# Self-Study: Designing a Minibinder for a GrpB Domain

The target is a GrpB-family domain from Roseobacteraceae, a predicted nucleotidyltransferase of family UPF0157. The chemical problem is a surface of mixed character. Acidic residues (Asp16, Asp20, Glu119, Glu164) lie near basic ones (Lys31, Arg103, Arg115, Arg167), with small nonpolar patches at Ala19, Ile23 and Ala32 between them. A strand, residues 31 to 34, offers its backbone for pairing. A binder must match each charge with its opposite and still fit closely along the strand.

The structures and the outcomes here are both a prediction model's view of the interface; nothing has been measured in a laboratory.

Target sequence: MIEIAPHAPDWAWLADLEADRWISAPGEAVKAVHHIGSTAVPNLGARPVIDLLIEVSSTVDPDSLRSAAEALGYRWLGAKGQAHSRYCRREGEPAVHARIWARGAPEIRRHLAFRDALEADPLLAAGFEARKRHCASLHLEDTDAYDRCKSAWIETVEAKALKEAPR

Starting binder, 86 residues: MSLEDFRPYGHKALDVDGKPVKVNMLLAKLDKGIYIGMLKFKEEEDFENIDEEHLKKALKEEGFEVLEMKKDEENKVIYATLRKLR

The two are predicted to dock like this:
Amino acid sequence: MIEIAPHAPDWAWLADLEADRWISAPGEAVKAVHHIGSTAVPNLGARPVIDLLIEVSSTVDPDSLRSAAEALGYRWLGAKGQAHSRYCRREGEPAVHARIWARGAPEIRRHLAFRDALEADPLLAAGFEARKRHCASLHLEDTDAYDRCKSAWIETVEAKALKEAPR
Amino acid sequence: MSLEDFRPYGHKALDVDGKPVKVNMLLAKLDKGIYIGMLKFKEEEDFENIDEEHLKKALKEEGFEVLEMKKDEENKVIYATLRKLR
Repeated sequence: MIEIAPHAPDWAWLADLEADRWISAPGEAVKAVHHIGSTAVPNLGARPVIDLLIEVSSTVDPDSLRSAAEALGYRWLGAKGQAHSRYCRREGEPAVHARIWARGAPEIRRHLAFRDALEADPLLAAGFEARKRHCASLHLEDTDAYDRCKSAWIETVEAKALKEAPR
Repeated sequence: MSLEDFRPYGHKALDVDGKPVKVNMLLAKLDKGIYIGMLKFKEEEDFENIDEEHLKKALKEEGFEVLEMKKDEENKVIYATLRKLR
């Protein structure tokens, strides 16, 4: 069941600990790990799911991270709707969802711009929380429908944030 | 500026003169497009041996121009005034 919880201050701390696990993985493929999504924005209510964006070297196939992800306890899910990324999840409270992109992918800048826009604008963040609660009320047990319900709102904010960011 | 003003930005493996240097990077906003970055090094040896000019180049590749840099030997942290390039 999809529930929007009040913001938990320890989400940032837990994300930081998990990011350290990824950046410490053997090899040199992982170049950056970012806490993104709703749990990365102070005071924003969210599902208790930590979203991580994993940047790997532009010369590395994201599929090569599968062994490292599984060693960290993640279930590998492949592209899952985004052909140039790889997605994996680790169960827990909170769960952790990680998506891996090769450096240079435009989705990296898009996700960071979205996070940064919400962090910079508390009214926008409150609007997003209201949208999430609305979508959750419509799709209590259907995560894919919940995500689709939010997508246009997210895309609009991303487009605006990218236009206003320096290139 | 207090430590409470810093927010996590991301963990990075910076390419410093061809060597991966792992840092946890936090930012505090000073002004439009201007930040103070706090770089916490994962390995103390990297902090001790870091070449500032190579670090500036690595940060520029990450989208930040370094305007000023200060090494805090007691806390093993580098502070940098940064202009965000993109």

In the starting binder, strand 1 pairs with the target's strand through His11 and Ala13, while Lys42 and Glu62 form salt bridges with the target's Asp20 and Arg103. This design is the first incumbent. Each mutant is compared with the incumbent of the moment, and a replacement is carried forward only when the text says so.

## Leu85Asn

Binder Leu85 lies in a loop near the chain's end, lightly touching the target's Pro166 and Arg167. What happens to predicted binding when a polar side chain takes its place?

Result: Predicted binding is essentially unchanged, and the incumbent stays. Asn85 makes only a light contact with Pro166. Since the old side chain does little here, there is probably little to lose.

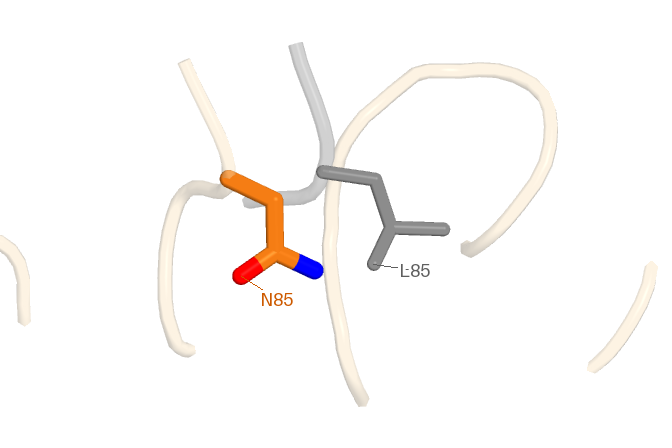
Close-up of Leu85Asn, with the old side chain in gray and the new one in orange; no target residue, which would be blue, is close enough to be drawn. Each close-up shows one of several predicted models, with close polar atoms joined by dashes; the text goes by what most predictions agree on, which may be fewer bonds.

## Asn24Lys

Binder Asn24, on strand 2, hydrogen-bonds to the target's Asp16. How does a lysine compare at this position?

Result: The mutant is expected to be a much stronger binder and becomes the incumbent, so Lys24 is carried forward. Lys24 forms a salt bridge with Asp16 and packs against it, although binder His11 loses its hydrogen bond to the Asp16 backbone. The likely reason is charge: a positive side chain suits an acidic partner better than a neutral one does.

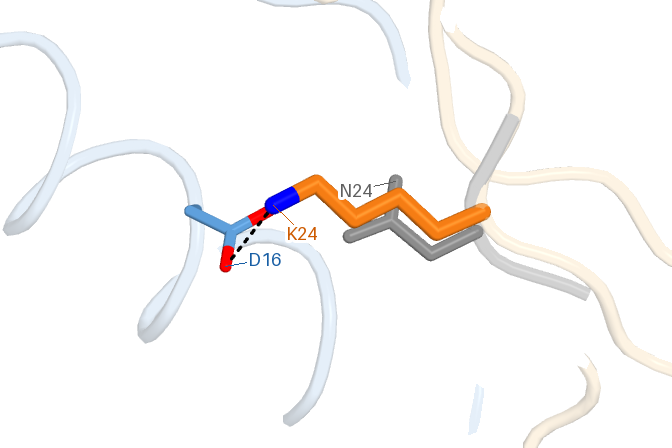
Close-up of Asn24Lys beside the target's Asp16.

## Tyr9His

Binder Tyr9, on strand 1, makes backbone hydrogen bonds to the target's His34 and Arg115, and its side chain packs against His34. Can histidine, a smaller aromatic residue, stand in?

Result: Predicted binding is weaker, and Tyr9 stays. His9 only grazes Arg115, and the contacts with His34 are gone. Binder Pro8 now packs on the target's Trp13 and Asp16, evidently without making up the loss. The smaller ring probably covers less of the target.

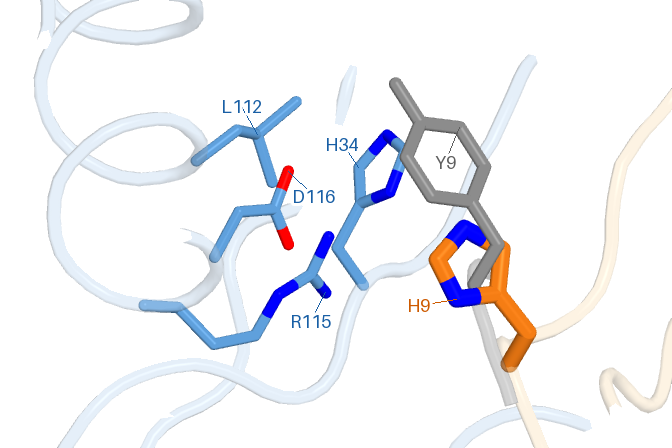
Close-up of Tyr9His, with the target's His34, Leu112, Arg115 and Asp116.

## Lys12Asn + Ala13Leu

Both positions are on strand 1. Binder Lys12 sits near the target's Arg103, positive beside positive. Ala13 pairs backbone to backbone with the target's Lys31 and packs on it. What does this double replacement do?

Result: The calculation sees no real difference, so neither replacement is kept. Leu13 keeps the backbone pairing and adds packing on the target's Ile23 and Glu28, while Asn12 makes only light contacts. The added packing brings no visible gain, and the contacts do not say why. With two changes made together, opposing effects could also be hidden.

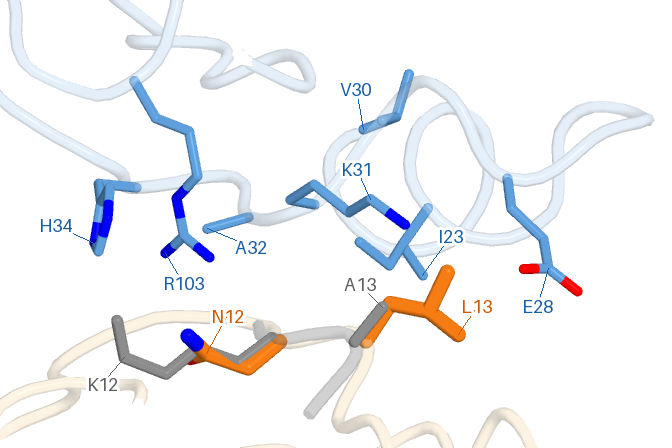
Close-up of Lys12Asn and Ala13Leu, with the target's Ile23, Glu28, Val30, Lys31, Ala32, His34 and Arg103.

## Lys42Pro

Binder Lys42, in a loop, forms a salt bridge with the target's Asp20 and a hydrogen bond to Ser24. What follows if proline replaces it?

Result: The replacement is predicted to impair binding severely, and Lys42 stays. The model cannot place this mutant on the target with confidence, so there are no new contacts to interpret. Proline carries no charge to offer Asp20, which probably accounts for at least part of the drop.

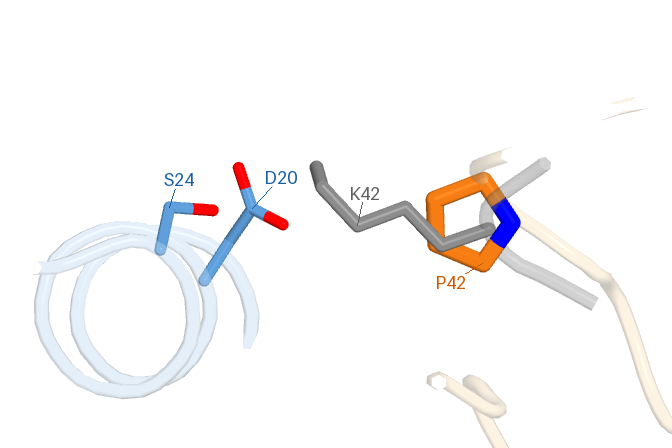
Close-up of Lys42Pro, with the target's Asp20 and Ser24.

## Gly10Ala

Binder Gly10, on strand 1, lies lightly against the target's Val33 and His34. What does one added methyl group do?

Result: Predicted binding is improved, and Ala10 joins Lys24 in the new incumbent. Ala10 packs on His34, and binder Lys22 now packs on the target's Ile23. A small nonpolar group probably adds useful contact here.

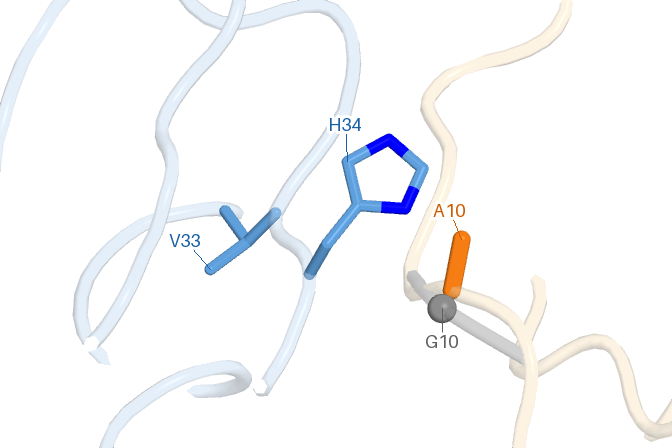
Close-up of Gly10Ala, with the target's Val33 and His34.

## Leu85Asp

Back to the loop near the chain's end, where binder Leu85 lightly touches the target's Arg167. Does an acidic residue fare differently beside this arginine?

Result: The mutant and the incumbent are predicted to bind about equally well, so Leu85 remains. Asp85 pairs with Arg167 backbone to backbone, but no salt bridge between the side chains appears. That may be why the opposite charge brings no clear benefit.

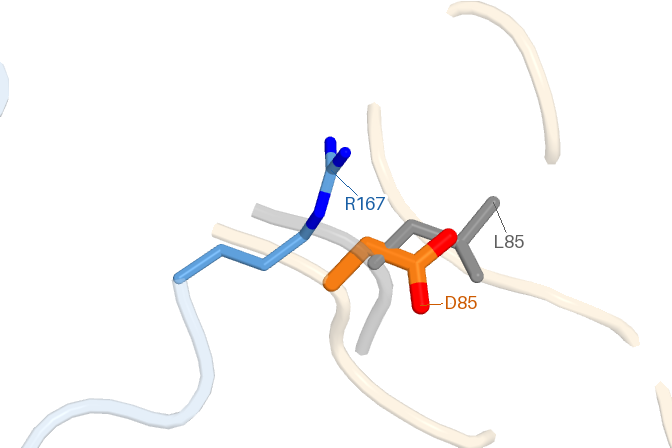
Close-up of Leu85Asp beside the target's Arg167.

## Lys12Leu + Gly33Asn

Binder Lys12 still faces the like charge of the target's Arg103. Gly33, in a loop, makes slight contact with the target's Pro166. How does the mutant with both replacements compare?

Result: It is favored by the calculation, and both Leu12 and Asn33 are carried forward. Leu12 packs on the target's Ala32, and Asn33 packs on Pro166. Binder Tyr9 also packs on His34, while Lys22 loses its packing on Ile23. Removing a positive charge from beside Arg103 is a plausible help, but the two replacements are not separated, so neither can claim the gain.

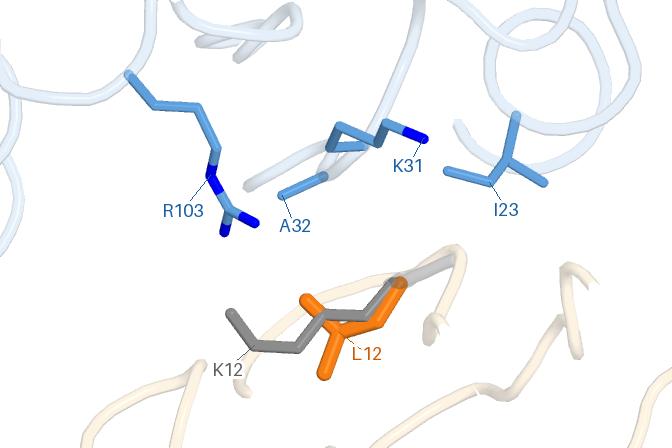
Close-up of Lys12Leu, with the target's Ile23, Lys31, Ala32 and Arg103.

## Ala10Thr

Binder Ala10 packs on the target's His34. Threonine is slightly larger and can form hydrogen bonds. What does it do here?

Result: This mutant is strongly disfavored by the calculation, and Ala10 stays. Thr10 does gain hydrogen bonds to His34 and to the Val33 backbone. Meanwhile, neighboring Tyr9 loses its backbone hydrogen bonds to His34 and Arg115, and its side chain moves from His34 to Arg115. The extra bulk may disturb Tyr9, though the contacts alone do not fully explain so large a drop.

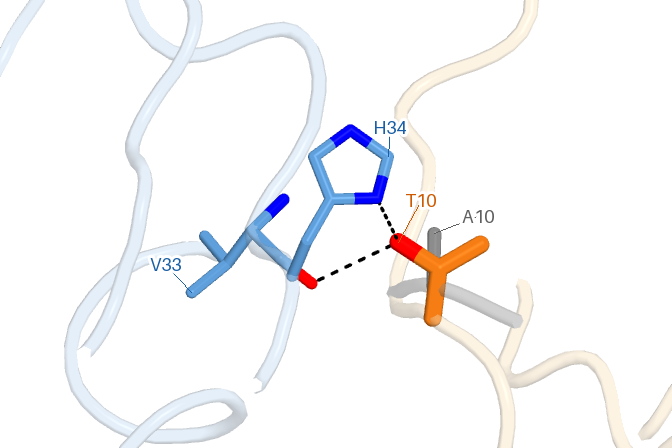
Close-up of Ala10Thr, with the target's Val33 and His34.

## Lys24Pro

Binder Lys24 holds its salt bridge with the target's Asp16. What if proline takes over this strand position?

Result: Predicted binding is far weaker, and Lys24 stays. The model again finds no placement it trusts, so no new contacts can be read. Proline cannot supply the positive charge that faces Asp16, and it also tends to fit poorly within a strand.

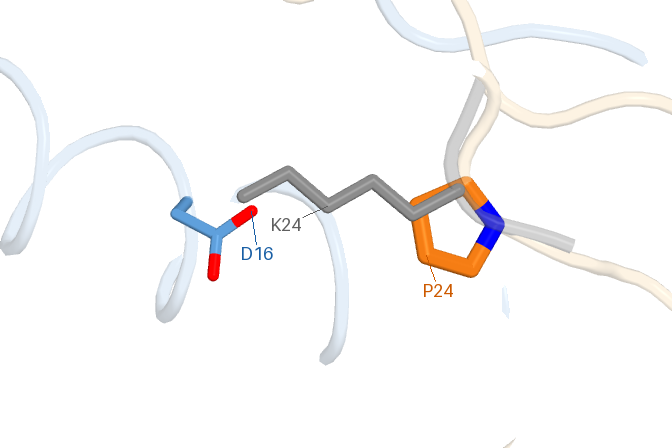
Close-up of Lys24Pro, laid onto the earlier design's pose, beside the target's Asp16.

## Lys32Arg

Binder Lys32, in a loop, lightly touches the target's Glu164. Does exchanging one positive side chain for another matter?

Result: No meaningful change is predicted, and Lys32 remains. Arg32 touches Glu164 just as lightly. The charge is the same and the contact equally slight, which fits the outcome.

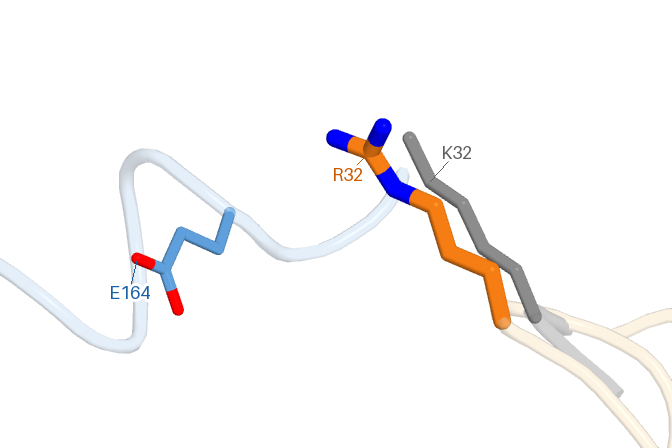
Close-up of Lys32Arg beside the target's Glu164.

## Ala10Val + Glu62Asp

Binder Ala10 packs on the target's His34, and Glu62, on helix 2, forms a salt bridge with Arg103. Valine is bulkier than alanine, and aspartate is shorter than glutamate. How does the pair perform?

Result: The mutant is expected to be a weaker binder, and neither replacement is kept. Val10 still packs on His34 and Asp62 still bridges to Arg103, but Tyr9 loses its contacts with His34 and its backbone hydrogen bond to Arg115. Crowding by valine is one possible cause, but the pair leaves the blame unassigned.

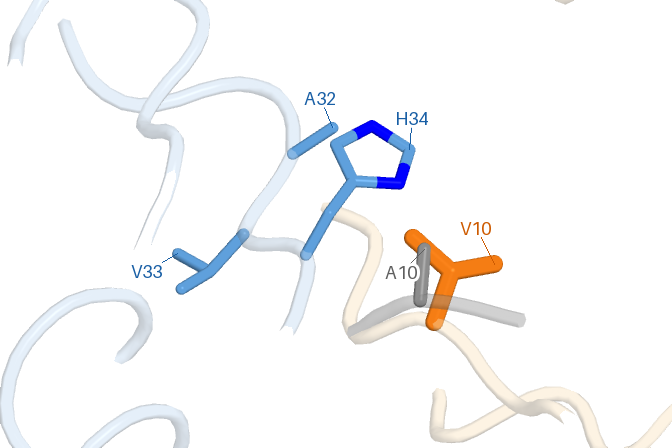
Close-up of Ala10Val, with the target's Ala32, Val33 and His34.

## Glu62Gly

Binder Glu62 and the target's Arg103 form a salt bridge. What happens when the side chain is removed altogether?

Result: Predicted binding is reduced, and Glu62 stays. Gly62 has no steady contact with the target. The simplest reading is that Arg103 loses its negatively charged partner.

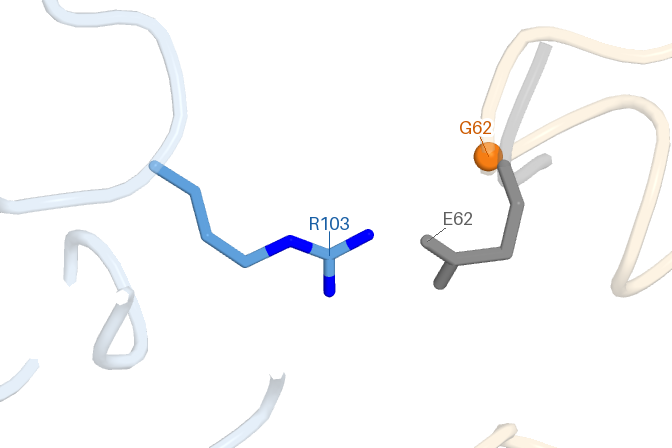
Close-up of Glu62Gly beside the target's Arg103.

## Leu12Phe

Binder Leu12 packs on the target's Ala32. Would a larger, aromatic side chain do the job as well?

Result: The calculation disfavors it, and Leu12 stays. Phe12 still packs on Ala32, but Tyr9 no longer packs on His34, nor Ala13 on Lys31. New contacts from Arg7 to Glu119 and from Lys22 to Ile23 do not compensate. The larger ring may crowd its neighbors.

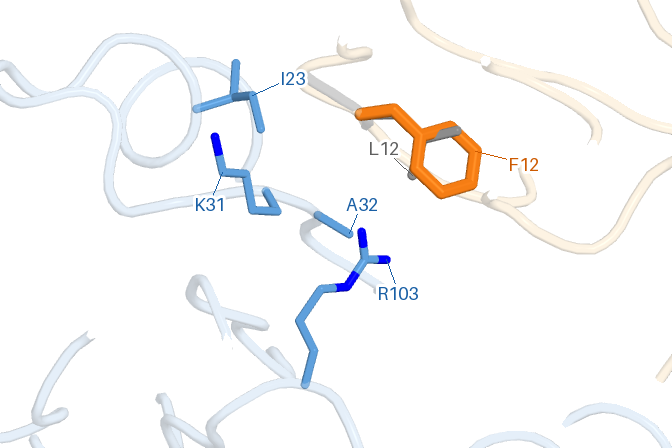
Close-up of Leu12Phe, with the target's Ile23, Lys31, Ala32 and Arg103.

## Lys24Glu

Binder Lys24 packs on the target's Asp16 and forms a salt bridge with it. What if its charge is reversed?

Result: The replacement is predicted to impair binding, and Lys24 stays. Glu24 places a negative charge near Asp16, so repulsion probably replaces attraction.

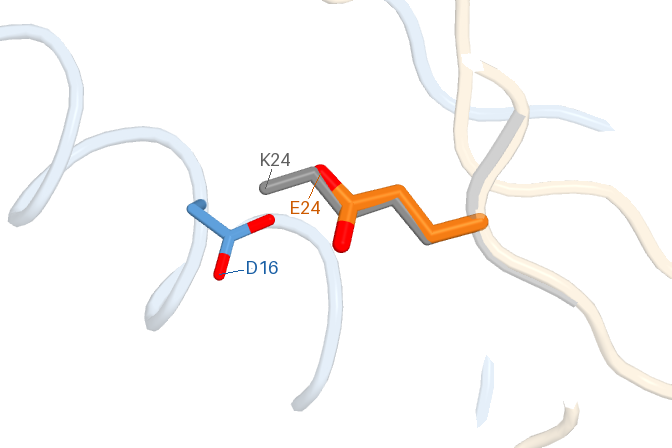
Close-up of Lys24Glu beside the target's Asp16.

## The Overall Best Design

The best design carries Gly10Ala, Lys12Leu, Asn24Lys and Gly33Asn, and is predicted to bind far more strongly than the starting binder.

Best binder: MSLEDFRPYAHLALDVDGKPVKVKMLLAKLDKNIYIGMLKFKEEEDFENIDEEHLKKALKEEGFEVLEMKKDEENKVIYATLRKLR

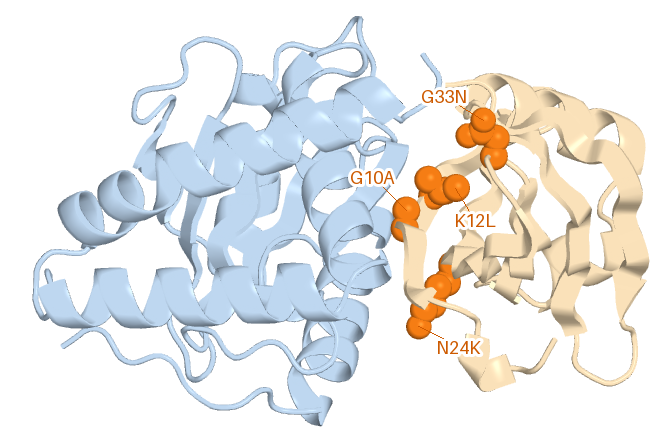
The whole complex, with the target in pale blue, the binder in pale orange and the side chains that differ from the start shown as orange spheres.

## What This Target Wants from a Binder

The predictions favor matching charges first. Position 24 needs a positive side chain for the target's Asp16: lysine is preferred to asparagine, glutamate and proline. Position 42 also appears to want its lysine, which faces Asp20, though only proline is tried there. Position 62 needs a negative side chain for Arg103. Glycine does worse, while aspartate keeps the bridge but is tried only alongside another replacement.

Strand 1 needs a close fit. Position 9 favors tyrosine over histidine. Position 10 favors small, nonpolar alanine: glycine and threonine both do worse, and valine appears only in a weaker double mutant. At position 12, leucine is preferred to phenylalanine. Its advantage over lysine is less certain because it arrives together with Asn33, whose own contribution is also unresolved.

Positions 32 and 85 seem tolerant in the few replacements tried, so they are less promising places to seek gains. His11 and Lys22 touch the target throughout the best design's interface but are never replaced, so their importance remains untested.

What to avoid, on these predictions, is proline at positions 24 and 42, a negative charge beside Asp16, and extra bulk on strand 1 where it may disturb Tyr9. A new contact is not a gain in itself: Thr10 adds hydrogen bonds, yet its mutant is predicted to bind far less well.